Side-chain replacements in a minibinder against DrrA

The starting design was a helical minibinder of 64 residues, modelled against the daunorubicin/doxorubicin resistance ATP-binding protein DrrA, or possibly one domain of it. All structures and binding effects described here were computed, and none was measured at the bench.

Target sequence: MTGEEIIKVSRLTKIYNGSKKPAVDDLSFVVREREIFGLLGPNGAGKSTTIMALCGLLKIDSGNISVFGLDVRKKGQEIRREIGVAPQEIALFPTLTAYENLSYFGRMYGLDGTTIRRRAKDFLELFGLTEKANSRVIHFSGGMKRRLNLITALLHSPRLLILDEPTSGVDVQSRKMILDYLLALKSDGITVIYSSHLLEEAEKVCSRFAILDVGRLISEGKPADLLAGNGGFGNLEQMFLGLTGRGTRD

Starting binder sequence: MLPEEYRKYFQMVKEADPEGLEYLLHIFAVEEDEDPEEIEEDLLEEVINNFKILLEIKKEKRNR

Here is the predicted structure of the unmutated complex.
Amino acid sequence: MTGEEIIKVSRLTKIYNGSKKPAVDDLSFVVREREIFGLLGPNGAGKSTTIMALCGLLKIDSGNISVFGLDVRKKGQEIRREIGVAPQEIALFPTLTAYENLSYFGRMYGLDGTTIRRRAKDFLELFGLTEKANSRVIHFSGGMKRRLNLITALLHSPRLLILDEPTSGVDVQSRKMILDYLLALKSDGITVIYSSHLLEEAEKVCSRFAILDVGRLISEGKPADLLAGNGGFGNLEQMFLGLTGRGTRD
Amino acid sequence: MLPEEYRKYFQMVKEADPEGLEYLLHIFAVEEDEDPEEIEEDLLEEVINNFKILLEIKKEKRNR
């Protein structure tokens, strides 16, 4: 199994305190090295809960999660050093400038000041934010915040990048920059988990998918296999509607 | 010792940058009213170190 499976999720169940229904219910899937893996489904399907569990930041009720061959319950800190996460809710300090935010996250990952300065400059340039490096994040548009949040996840050169709804609520130019960069990462052999409720977009960038609904796995596999295996739907969005009676964008 | 240190730095960050405290806790999935004695030791140490980092950056900003 050397280098084949990078993530293995086995029968993951999470019930938040006070909830009557599991947020994730008996979920199993694998992610392999060097793929852009789509974790897909409507809002509330369990995507963000699954992502937090993968990072070792969430107590689960049952199941097992292995990342890099390491148990997340036992080796969470070691795993987090090798993962970059851009969460759905922007996790940036609004009173700090873009550069100050990057300095914070760079220090959090243990990077020295020279490395932080160099990488921050390069990434700000790559994502079209150089002119805003010394501007406070509170003044950023949603698309600018999304791009900066992605940069914070990349500073330490992670083995695995996890993006939770990375294009949600952003302008067309920001969406294009983000998606183009994901494709470049794939070409460089980096593993990516891409979370989205936008199945059409996911079809364009992802090689394999796990499709969730109400905390449960609906289907997993490559696009062609999923569409053929479920009665020959034309695309994933049509398939999801056909199987559940609901759209993912609603 | 770590719970006492957490409480000290939590309060310092809360006074210096309450919005920053909120986002820092969100990053680590820690509730504002979480009892630090209930936080796993490695995570608790990690959060404390990040409180210190944020305070350092705030200090550097004031000196500019």
């Amino acid at each position: 199994m050397t280098g084949e499976e990078i993530i293995k999720v086995s029968r993951l169940t999470k019930i938040y305190n006070g909830s009557k229904k599991p947020a994730v219910d008996d979920l199993s899937f694998v992610v392999r090295e060097r793929e852009i893996f789509g974790l897909l489904g409507p809002n509330g399907a369990g995507k963000s809960t699954t992502i937090m569990a993968l990072c070792g930041l969430l107590k689960i009720d049952s199941g097992n999660i292995s990342v890099f061959g390491l148990d997340v319950r036992k080796k969470g800190q070691e795993i987090r050093r090798e993962i970059g996460v851009a969460p759905q809710e922007i996790a940036l300090f609004p009173t700090l400038t873009a550069y100050e935010n990057l300095s914070y996250f760079g220090r959090m990952y243990g990077l020295d000041g020279t490395t932080i300065r160099r990488r921050a400059k390069d990434f700000l340039e790559l994502f079209g934010l150089t002119e805003k490096a010394n501007s406070r994040v509170i003044h950023f548009s949603g698309g600018m915040k999304r791009r900066l949040n992605l940069i914070t996840a990349l500073l330490h050169s992670p083995r695995l990048l996890i993006l939770d709804e990375p294009t949600s609520g952003v302008d067309v130019q920001s969406r294009k920059m983000i998606l183009d960069y994901l494709l470049a990462l794939k070409s460089d052999g980096i593993t990516v988990i891409y979370s989205s409720h936008l199945l059409e977009e996911a079809e364009k960038v992802c090689s394999r998918f796990a499709i969730l609904d109400v905390g449960r796995l609906i289907s997993e596999g490559k696009p062609a296999d999923l569409l053929a295996g479920n009665g020959g739907f034309g695309n994933l969005e049509q398939m999801f509607l056909g199987l559940t009676g609901r759209g993912t964008r609603d | 010792m770590l719970p006492e240190e957490y409480r000290k730095y939590f309060q310092m960050v809360k006074e210096a940058d309450p919005e920053g405290l909120e986002y820092l806790l969100h990053i680590f999935a820690v509730e504002e009213d979480e009892d630090p004695e209930e936080i796993e030791e490695d995570l608790l140490e990690e959060v404390i170190n990040n409180f210190k980092i944020l305070l350092e950056i705030k200090k550097e900003k004031r000196n500019r």

The binder lay with its second and third helices across a hydrophobic patch formed by target F93, Y104, F105 and M108. Helix 2 also followed the target loop from E89 to P94, while acidic side chains on helix 3 paired with target R80 and R107. Near the binder's C terminus, K61 and R64 formed salt bridges with target E100.

The first variant, N50I, replaced a helix 3 asparagine that hydrogen-bonded to target Y104 and rested against both that ring and target M108. It was predicted to weaken binding greatly, and the starting design remained the incumbent, the best so far. The variant could not be placed reliably on the target, so the cause is an inference: a branched side chain may have been too bulky here, and it could not supply the amide's hydrogen bond.

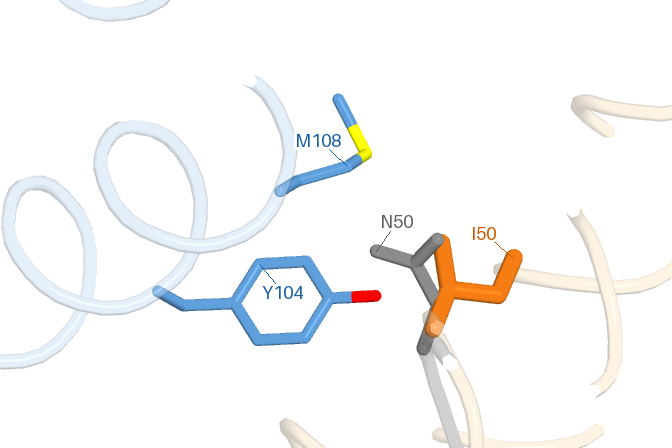
Binder replacement N50I beside target Y104 and M108, with the old side chain in gray, the new one in orange and target residues in blue. In every panel, a dashed line is a polar contact in that particular model; a bond that most other predictions lack is treated as absent in the text.

R7E reversed a charge on binder helix 1, where the arginine had no consistent contact with DrrA. Predicted binding was essentially unchanged, and the replacement was not kept. The glutamate found no partner either, as expected for a position away from the interface.

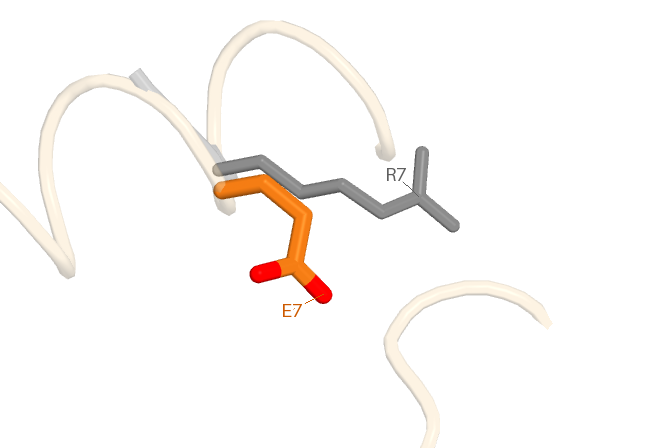
Binder replacement R7E, with no target residue near enough to be drawn.

Another charge reversal, E46K, fell on a helix 3 glutamate that formed a salt bridge with target R80. This was computed to be unfavorable and was dropped. No dependable binding geometry emerged, but the lysine probably exchanged an attraction to that arginine for a repulsion.

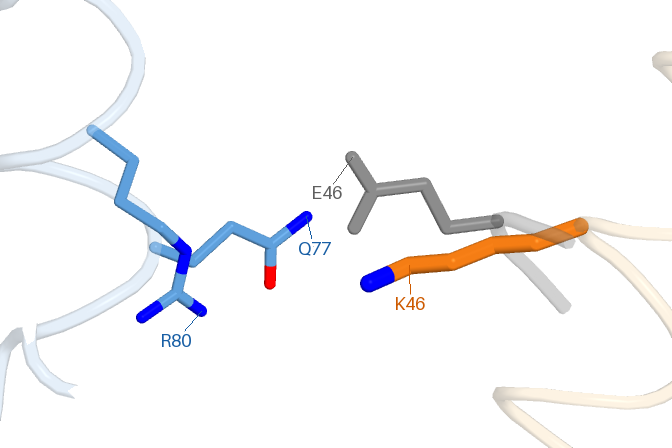
Binder replacement E46K with target Q77 and R80.

On helix 2, L24I altered a leucine that lay against target F93 and Y104. The replacement was predicted to strengthen binding substantially, and this variant became the incumbent. The isoleucine touched the same rings, and binder L54 gained a contact with target Y104. Moving the branch point closer to the backbone may have let both helices settle more snugly around the aromatic patch.

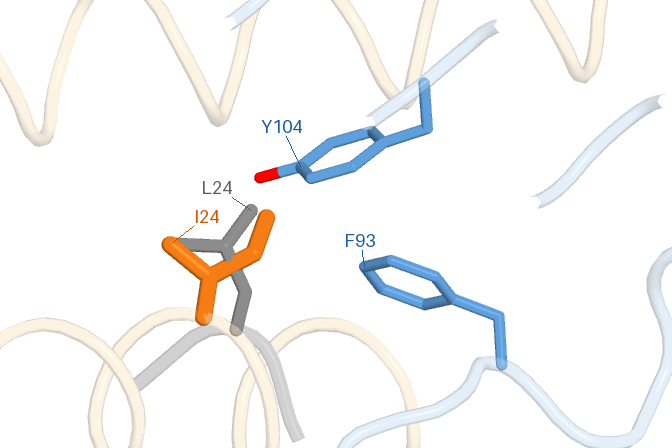
Binder replacement L24I with target F93 and Y104.

With I24 in place, E56G removed a helix 3 side chain that was paired with target R107. The computed effect was strongly unfavorable, so the incumbent stood. Glycine made no lasting contact, and the binder also lost the contacts of I57 with target R107 and of D42 with target Q77. Loss of the salt bridge was the likely cause, perhaps compounded by glycine loosening the helix.

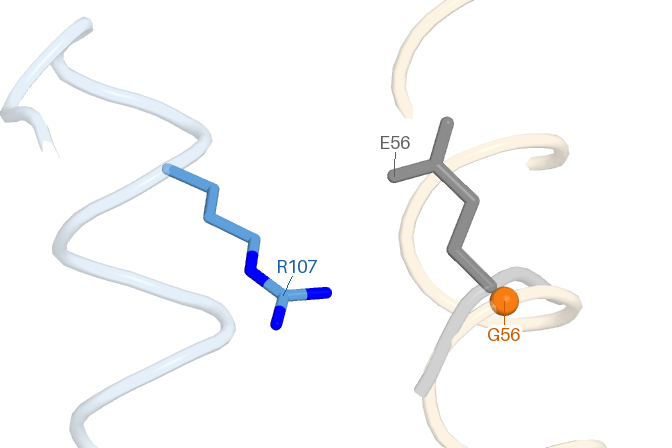
Binder replacement E56G with target R107.

E56W put a large aromatic ring in place of the same glutamate, the partner of target R107. Binding was predicted to weaken sharply, and the glutamate was retained. The modelling gave no trustworthy arrangement for this complex. Since both a tiny and a bulky neutral residue fared poorly, the negative charge was probably what mattered.

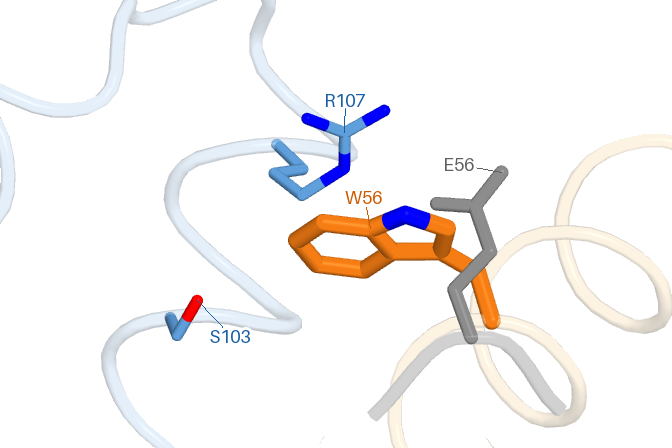
Binder replacement E56W with target S103 and R107.

D17S changed a binder loop aspartate that, in the incumbent, only grazed target T95. It was computed to be about neutral and was not carried forward. The serine had no persistent contact, suggesting that this peripheral interaction contributed little.

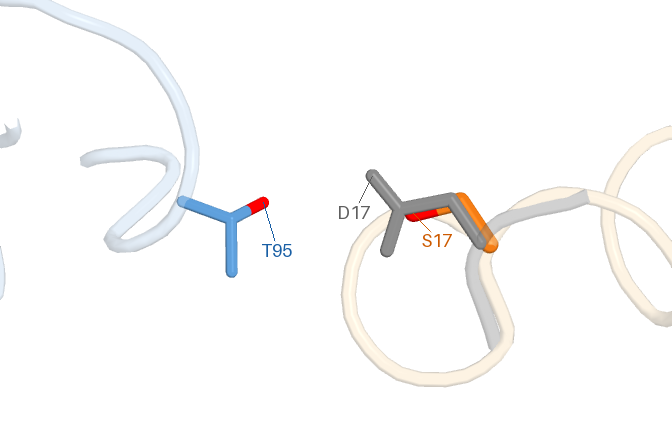
Binder replacement D17S with target T95.

N50G took away the binder asparagine's side chain, which hydrogen-bonded to target Y104 and leaned on Y104 and M108. This was computed to be highly favorable, and G50 joined I24 in the incumbent. The hydrogen bond to target Y104 now came from the binder backbone. Elsewhere, binder H26 gained a contact with target E89, and binder E46 a hydrogen bond to target Q77. Glycine usually costs a helix some stability, but here it plausibly allowed a closer approach that outweighed the cost.

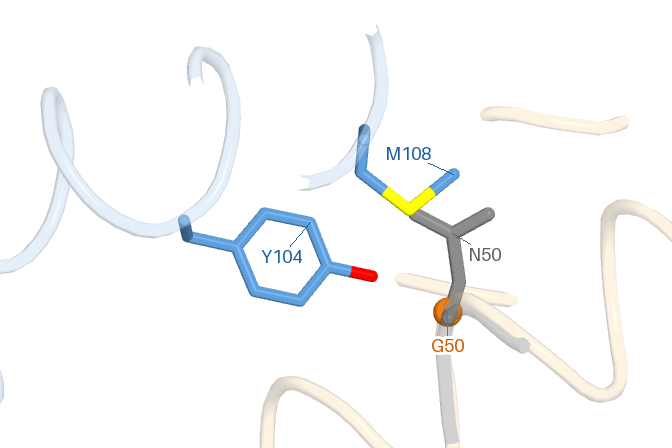
Binder replacement N50G with target Y104 and M108.

G50L then placed a leucine where the glycine backbone met target Y104. A large weakening of binding was predicted, and glycine stayed. There was no reliable complex to inspect, but the series suggested a shortage of room: glycine was preferred to asparagine, and both isoleucine and leucine were heavily penalized despite the hydrophobic surroundings.

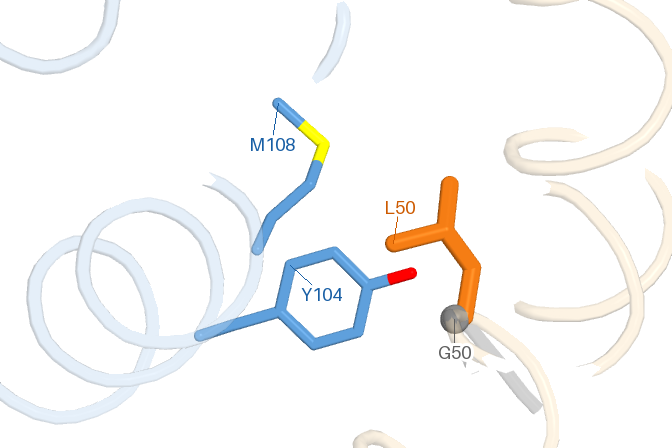
Binder replacement G50L with target Y104 and M108.

Back on helix 2, Y23T replaced a tyrosine that rested on target F93 and P94. It was predicted to strengthen binding and entered the incumbent alongside I24 and G50. The threonine nestled against target A91, L92 and F93 and hydrogen-bonded to the backbone of L92. Binder D17 also gained a hydrogen bond to target T95, and binder E19 a contact with target P94. A short hydroxyl-bearing residue seemed to suit this loop, engaging its exposed main chain while letting neighboring residues approach.

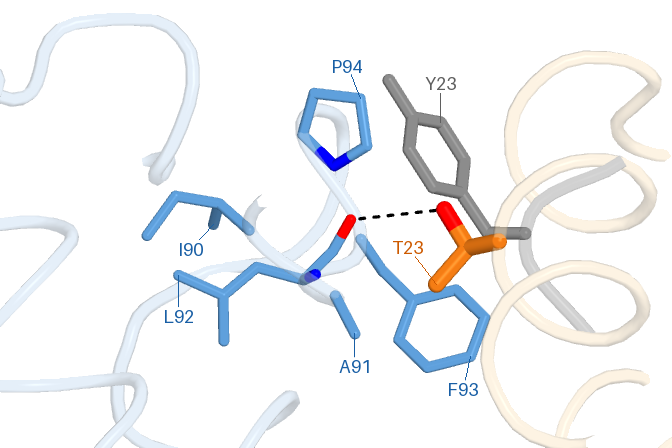
Binder replacement Y23T with target I90, A91, L92, F93 and P94.

E40D shortened an acidic residue in a binder loop that had no regular partner on the target. Computed binding hardly moved, and the incumbent was unchanged. The aspartate likewise stayed unengaged, and a new contact between binder A29 and target L57 brought no evident benefit.

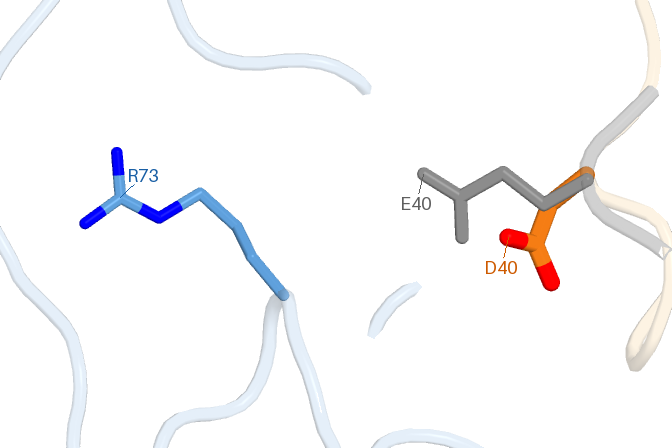
Binder replacement E40D with target R73.

Nearby, E38A trimmed a loop glutamate that only brushed target K59. The variant was predicted to bind about as well as the incumbent and was set aside. The alanine's backbone formed a hydrogen bond to target K59, which may simply have traded one marginal interaction for another.

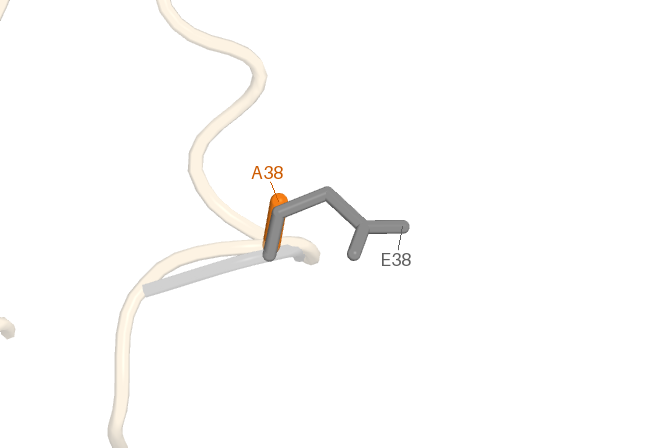
Binder replacement E38A, with no target residue within drawing range.

H26L replaced a helix 2 histidine that touched target E89 and A91 and hydrogen-bonded to the E89 backbone. The computed effect was neither favorable nor unfavorable, so histidine remained. Leucine kept contact with both target residues but lacked the hydrogen bond, implying that the bond was dispensable or that nonpolar packing made up for it.

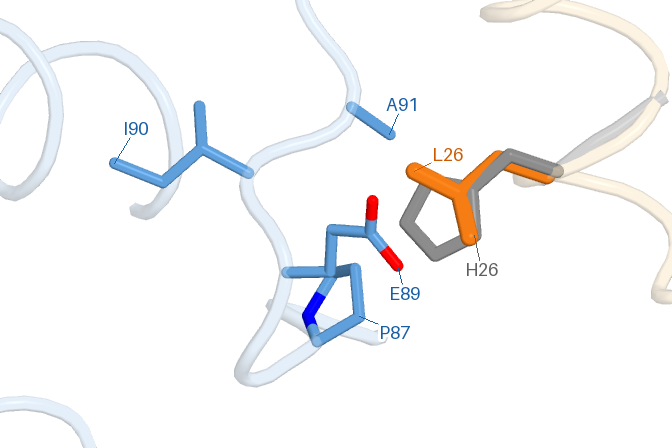
Binder replacement H26L with target P87, E89, I90 and A91.

E46V put a small hydrophobic residue in place of the helix 3 glutamate, which by now touched and hydrogen-bonded to target Q77 as well as pairing with target R80. It was predicted to weaken binding and was not adopted. The valine made only glancing contact with target M108. Binder E19, D42 and L43 lost interactions with target P94, Q77 and L57, respectively, although binder I27 gained a contact with target A91 and binder K61 a hydrogen bond to the backbone of target T95. Taken with E46K, this suggested that the glutamate's polar interactions were useful in themselves, since even an uncharged substitute carried a penalty.

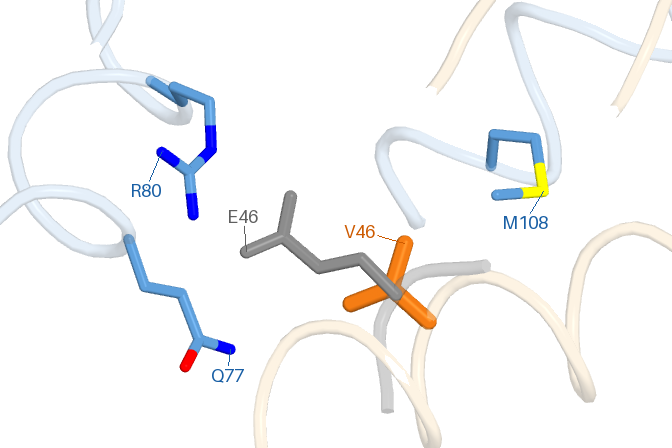
Binder replacement E46V with target Q77, R80 and M108.

K58R exchanged basic residues at a helix 3 position that lightly touched target T95 and L96. Predicted binding stayed much the same, and the lysine was kept. The arginine hydrogen-bonded to target T95 while binder D17 lost its bond to that residue, so the changes may have cancelled.

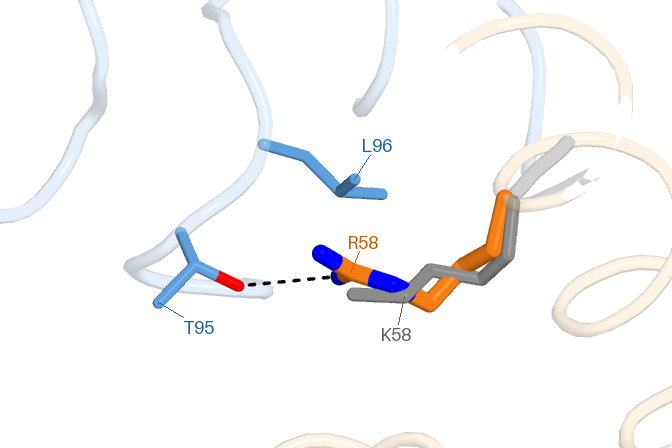
Binder replacement K58R with target T95 and L96.

The best design overall carried Y23T, L24I and N50G. Its interface was modelled with confidence, and it was predicted to bind much more strongly than the starting design.

Final binder sequence: MLPEEYRKYFQMVKEADPEGLETILHIFAVEEDEDPEEIEEDLLEEVINGFKILLEIKKEKRNR

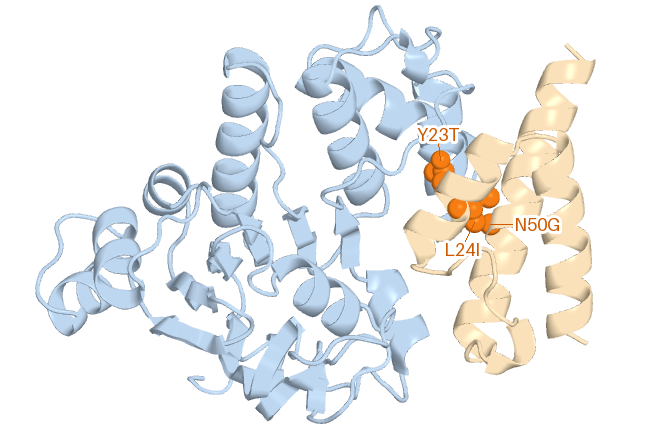
The whole final complex, with the target in pale blue, the binder in pale orange and the replacements Y23T, L24I and N50G as orange spheres.

Taken together, the predictions favored a close hydrophobic fit around target F93, Y104, F105 and M108. Binder I24, I27, F28, I53, L54 and I57 supplied it, although only position 24 was varied, and there isoleucine was preferred to leucine. Smaller residues were favored where a close approach seemed to matter: glycine at binder position 50, facing target Y104, and threonine at 23, bonding to the backbone of target L92.

Around that core, the predictions favored glutamate at binder positions 46 and 56, facing target R80 and R107. The salt bridges from binder E60 to target R107 and from binder K61 and R64 to target E100 were present in the final model but went untested. The replacements tried at binder positions 7, 17, 26, 38, 40 and 58 made little computed difference. The changes to avoid, on these predictions, were a bulky side chain at position 50 and loss of the negative charge at 46 or 56.